Scientist: The target is bacterial thioredoxin: MSLIQQLKDQDFNDTISNAKGPVLVDFWAEWCGPCKMMNPVLESLAGELDGSVAIAKLNVDESPDIAQRYSVRGIPTLMLFNNGELVAQRTGAGSQQQVKAFIEQSL

The starting minibinder is: SVEEIRRALRELKEAYKALRRPIMKYLTGVQYIMFQLEARGELTGEIRRRLEALFRAGEAVFDRLERIYNRKRRRLERALRAR

Colleague: Every structure and every effect on binding here comes from computation, not experiment.

Scientist: Does changing the binder's methionine 24 to tryptophan strengthen, weaken or preserve binding?

Colleague: It weakens it greatly, by this estimate. Met24, on the first helix, nestles against the target's Trp31, Val60, Val72 and Arg73. Tryptophan keeps those partners and adds hydrogen bonds to the target backbone, but the binder's Thr28 loses touch with Trp31. The double ring may be too bulky here.

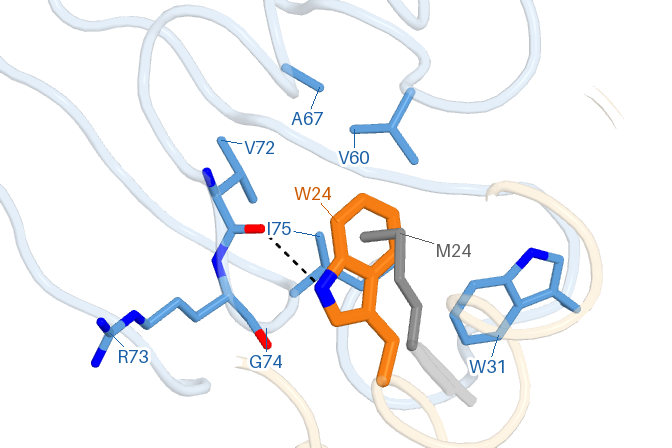
Methionine 24 to tryptophan among target Trp31, Val60, Val72 and Arg73, with the old side chain gray, the new one orange and target residues blue. Throughout, dashed lines are the polar contacts of just the one model drawn; the discussion ignores those that don't recur across predictions.

Scientist: Would leucine 27 to arginine be a step backward for this binder?

Colleague: Yes, predicted binding worsens against the baseline, which is still the starting design. Leu27, on the first helix, rests against the target's Arg73. Arginine keeps that contact and hydrogen-bonds to Arg73's backbone, but bringing two positive charges together probably costs more than the bond repays.

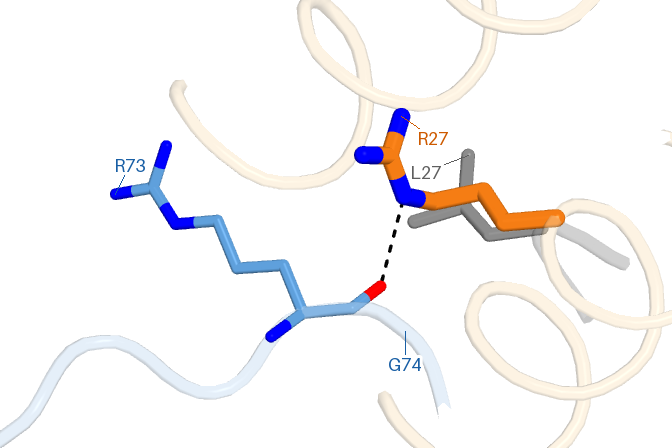
Leucine 27 to arginine, beside target Arg73 and Gly74.

Scientist: What is the expected effect of arginine 21 to leucine?

Colleague: It is expected to diminish binding. Arg21, on the binder's first helix, lies against the target's Trp31 and forms a salt bridge with its Asp61. Leucine still meets the ring but cannot pair with the acid, which likely explains the loss.

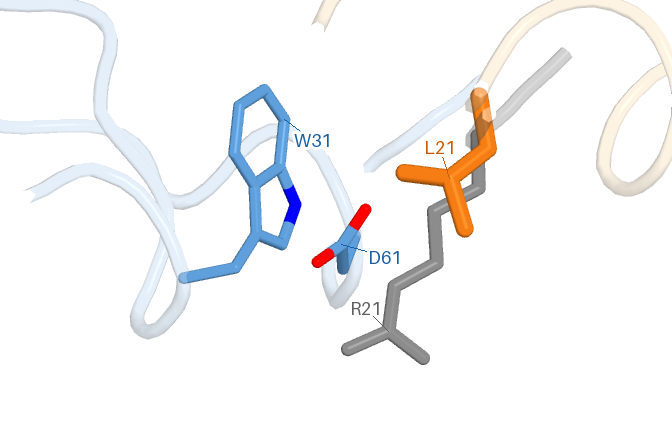
Arginine 21 to leucine, with target Trp31 and Asp61.

Scientist: Does glutamate 66 to serine leave affinity intact?

Colleague: Yes, predicted affinity is about the same. Glu66, on the binder's second helix, leans on the target's Gln68 and hydrogen-bonds to it. The shorter serine only grazes Gln68, suggesting that this bond contributes little.

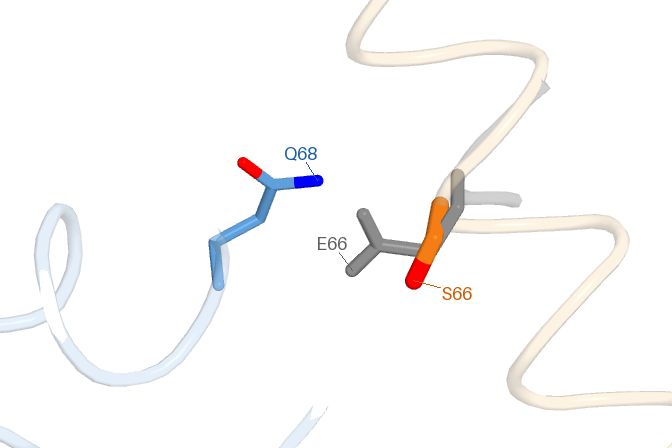
Glutamate 66 to serine, near target Gln68.

Scientist: Could methionine 24 to isoleucine boost binding?

Colleague: No, it is predicted to reduce binding sharply. No reliable bound arrangement emerges for this design, so there are no new contacts to compare. Isoleucine branches close to the backbone and may fit poorly where flexible methionine settles between the target's Trp31 and Val72.

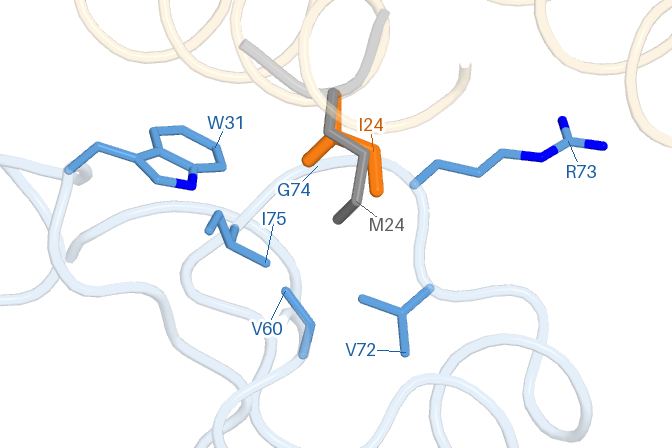
Methionine 24 to isoleucine, with target Trp31, Val60, Val72 and Arg73.

Scientist: What is your best estimate for aspartate 63 to threonine?

Colleague: It preserves binding, by this estimate. On the binder's second helix, Asp63's salt bridge to the target's Arg73 becomes a hydrogen bond. The binder's Glu59 also lets go of Arg73, but its Glu66 forms a new bridge, so neighboring acids seem able to cover for one another.

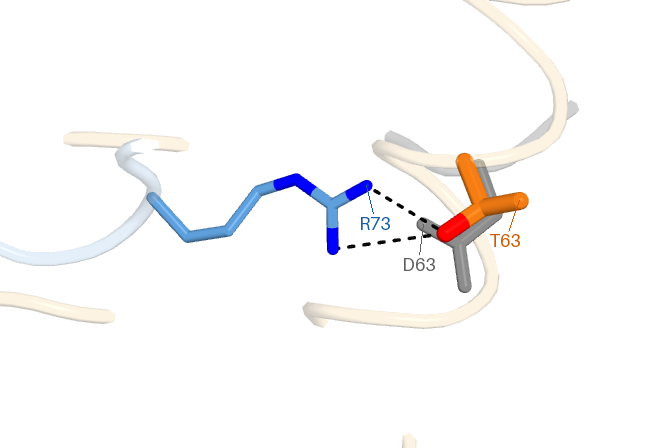
Aspartate 63 to threonine, beside target Arg73.

Scientist: Would tyrosine 16 to threonine be a step backward?

Colleague: Yes, modelled binding worsens. Tyr16, on the binder's first helix, only brushes the target's Gln68, and threonine makes no lasting contact. The cost may be indirect: the binder's Arg20 loses its hydrogen bond to the target's Val60 backbone, and the binder's Asn70 loses its bond to Gln68.

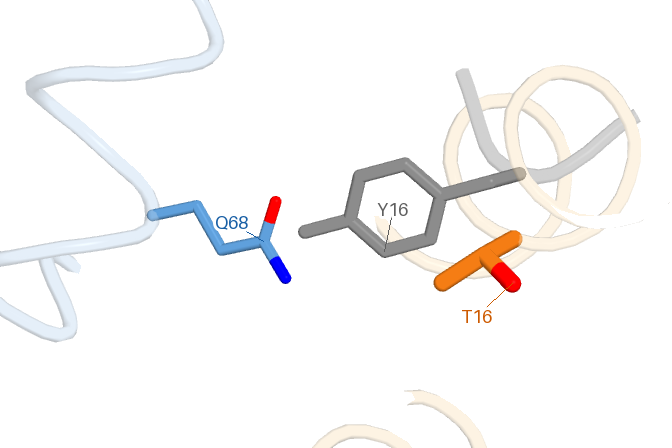
Tyrosine 16 to threonine, near target Gln68.

Scientist: In short, what should I expect from tyrosine 69 to leucine?

Colleague: It is expected to have little effect. Tyr69, on the binder's second helix, sits against the target's Gln68, while leucine has no stable target partner. Other contacts reshuffle, and the ring appears dispensable.

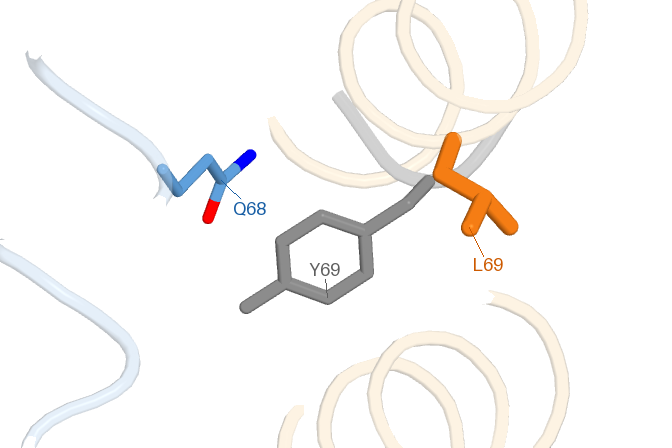
Tyrosine 69 to leucine, with target Gln68.

Scientist: Does leucine 27 to aspartate leave affinity intact?

Colleague: No, computed affinity drops. Aspartate's charge might seem to suit the target's Arg73, yet it only skims that residue and the adjacent Gly74. Since both charges fare worse than leucine, this position probably favors nonpolar contact with arginine's hydrocarbon stem.

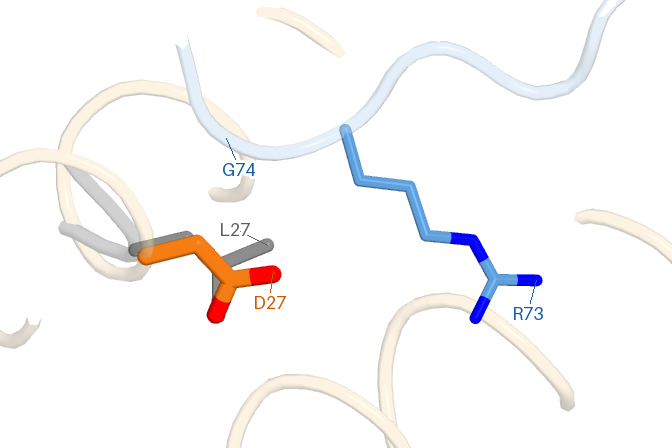
Leucine 27 to aspartate, beside target Arg73 and Gly74.

Scientist: Could glutamate 59 to arginine boost binding?

Colleague: No, predicted binding stays level. This second-helix position gives up its salt bridge to the target's Arg73 and simply lies against it. The binder's Glu66 again takes up a bridge, which may cushion the charge reversal.

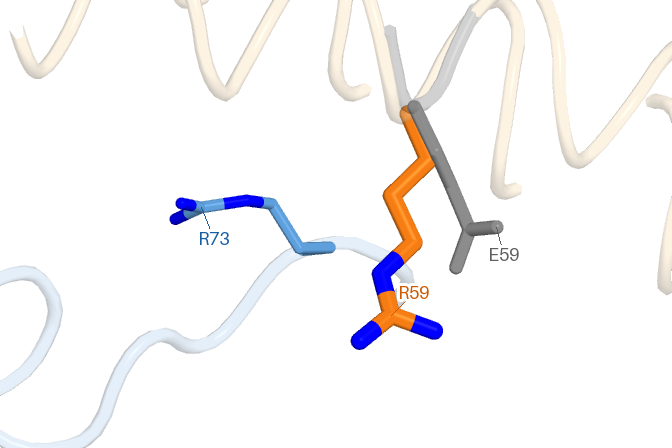
Glutamate 59 to arginine, next to target Arg73.

Scientist: Does glutamate 59 to tryptophan strengthen, weaken or preserve binding?

Colleague: It preserves it, by this estimate. Tryptophan rests on the target's Arg73 and hydrogen-bonds to it through the binder's backbone. The original salt bridge again looks replaceable.

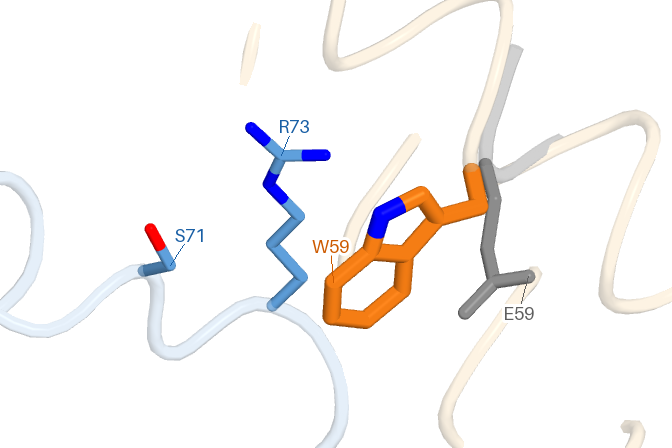
Glutamate 59 to tryptophan, with target Ser71 and Arg73.

Scientist: Would methionine 24 to phenylalanine set the binder back?

Colleague: No, the prediction is more like standing still. Phenylalanine keeps methionine's partners and also reaches the target's Ile75, while contacts elsewhere come and go. Smaller than tryptophan and without isoleucine's early branch, it seems to have a shape this hydrophobic patch accepts.

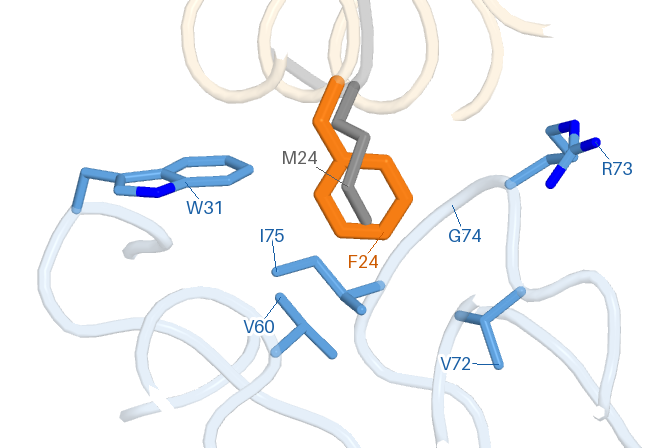
Methionine 24 to phenylalanine, among target Trp31, Val60, Val72, Arg73 and Ile75.

Scientist: What is the expected effect of tyrosine 16 to asparagine?

Colleague: Essentially none is expected. The binder's Arg20 and Asn70 lose the same hydrogen bonds as in the threonine design, but asparagine makes its own bond to the target's Gln68, and the binder's Glu66 gains one to the target's Ser71. These may supply the compensation that threonine lacks.

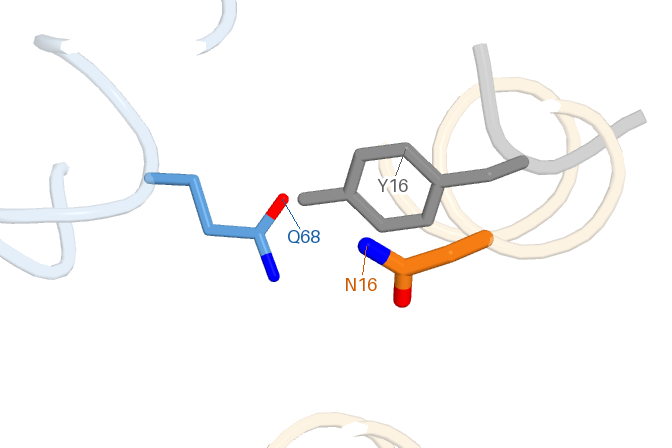
Tyrosine 16 to asparagine, near target Gln68.

Scientist: Does affinity hold up with phenylalanine 62 to tyrosine?

Colleague: Yes, modelled affinity is intact. From the binder's second helix, either ring presses against the target's Arg73. The added hydroxyl bonds to the target's Val72 backbone, perhaps only repaying the cost of shedding its water.

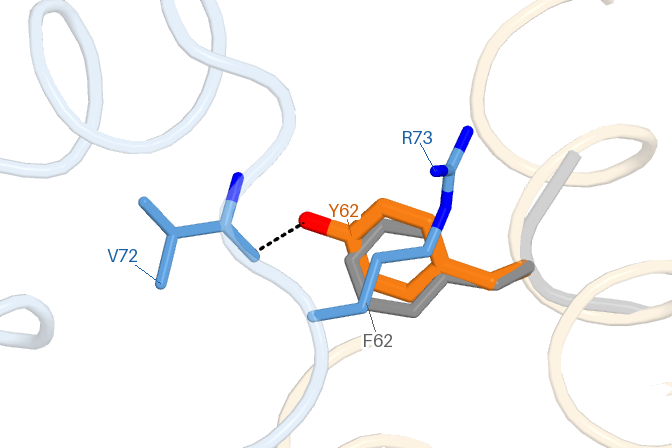
Phenylalanine 62 to tyrosine, beside target Val72 and Arg73.

Scientist: Could arginine 67 to glutamate tighten binding?

Colleague: No, binding is predicted to stay level. Neither side chain at this second-helix position engages the target consistently, which probably explains why the charge matters so little.

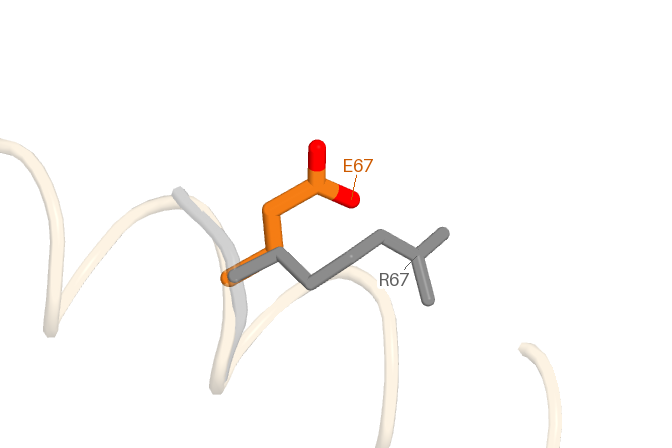
Arginine 67 to glutamate, with no target residue near enough to draw.

Scientist: What is your estimate for arginine 20 to methionine?

Colleague: It weakens binding, by this estimate. Arg20, on the binder's first helix, donates a hydrogen bond to the target's Val60 backbone. Methionine's side chain has no such donor and finds no regular contact in its place, suggesting that a long polar residue suits this spot.

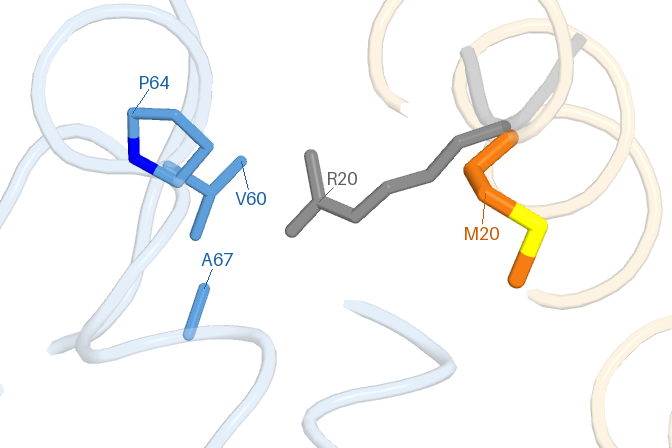
Arginine 20 to methionine, with target Val60, Pro64 and Ala67.

Scientist: Would arginine 21 to serine be a step backward?

Colleague: Yes, computed binding worsens. Serine holds neither the target's Trp31 nor its Asp61, and the binder's Tyr69 slips off the target's Gln68. Both serine and leucine forfeit the salt bridge, pointing to the value of positive charge here.

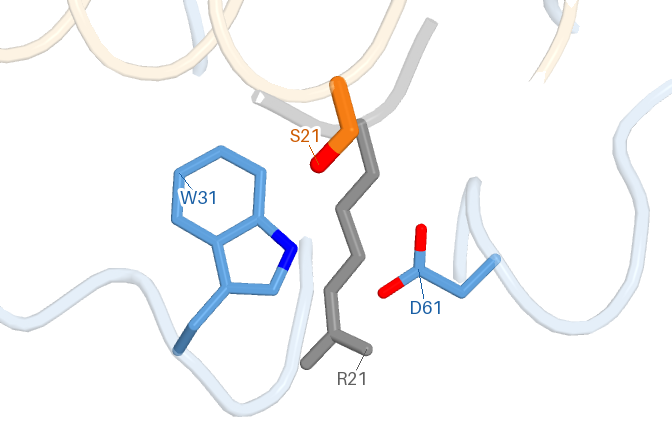
Arginine 21 to serine, near target Trp31 and Asp61.

Scientist: What effect is expected from phenylalanine 35 to glutamine?

Colleague: It is expected to enhance binding, and this design becomes the baseline. Phe35, on the binder's first helix, touches the target's Met37, whereas glutamine just brushes its Thr91 and Gly92. Farther away, the binder's Lys13 gains a salt bridge to the target's Asp9 and joins the binder's Tyr16 against the target's Pro64. Other contacts disappear, including the bridge from the binder's Glu59 to the target's Arg73. The binder may settle differently without the ring, but similar shifts accompany phenylalanine at position 24 without benefit, so the contacts do not fully explain the gain.

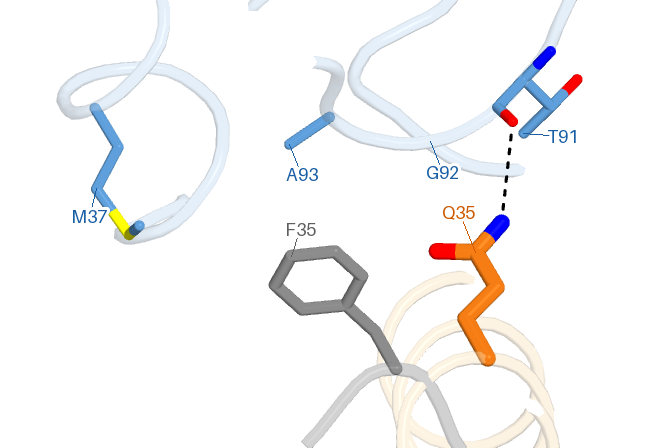
Phenylalanine 35 to glutamine, with target Met37, Thr91, Gly92 and Ala93.

Scientist: With Gln35 carried forward, does phenylalanine 62 to leucine leave affinity unchanged?

Colleague: No, predicted affinity actually increases, so this change is kept too. Leucine still lies against the target's Arg73, and the binder's Glu59 regains its bridge to that residue, although the binder's Arg20 and Met24 lose their contacts with the target's Val60. A smaller hydrophobic side chain may give Arg73 room to meet the surrounding acids.

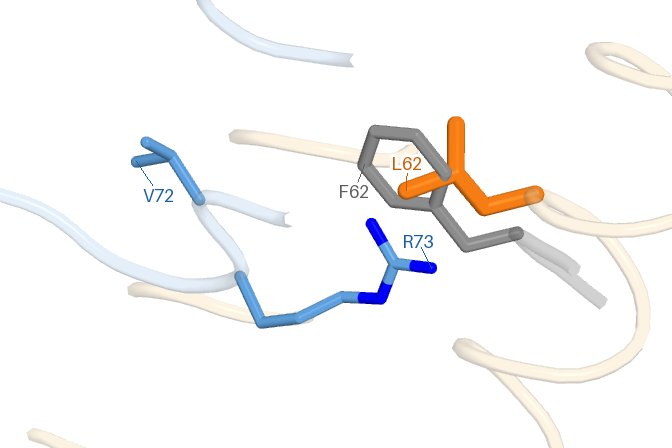
Phenylalanine 62 to leucine, beside target Val72 and Arg73.

Scientist: Which design is best overall?

Colleague: The one combining phenylalanine 35 to glutamine with phenylalanine 62 to leucine, which is predicted to bind far better than the start. Its sequence is: SVEEIRRALRELKEAYKALRRPIMKYLTGVQYIMQQLEARGELTGEIRRRLEALFRAGEAVLDRLERIYNRKRRRLERALRAR

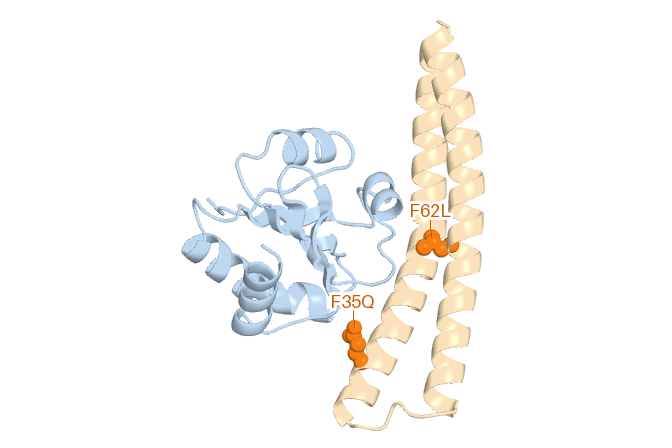
The whole final complex, with the target pale blue, the binder pale orange and the changed side chains, Gln35 and Leu62, as orange spheres.

Scientist: What does this target want from a binder?

Colleague: The predictions favor a first helix anchored around the target's Trp31 and the stretch from its Val72 to Ile75. On the binder, that means methionine or phenylalanine at 24, nonpolar leucine at 27, and arginine at 21 to reach both Trp31 and Asp61 on the target. Arginine is preferred to methionine at 20, though its backbone bond is absent from the best design. Tyrosine or asparagine serves at 16, and glutamine does better than phenylalanine at 35.

On the second helix, the predictions favor leucine at 62 against the target's Arg73, with acids nearby at 59, 63 and 66, each of which can be replaced singly in the starting design. They argue against tryptophan or isoleucine at 24, either charge at 27, threonine at 16, and giving up the salt bridge at 21.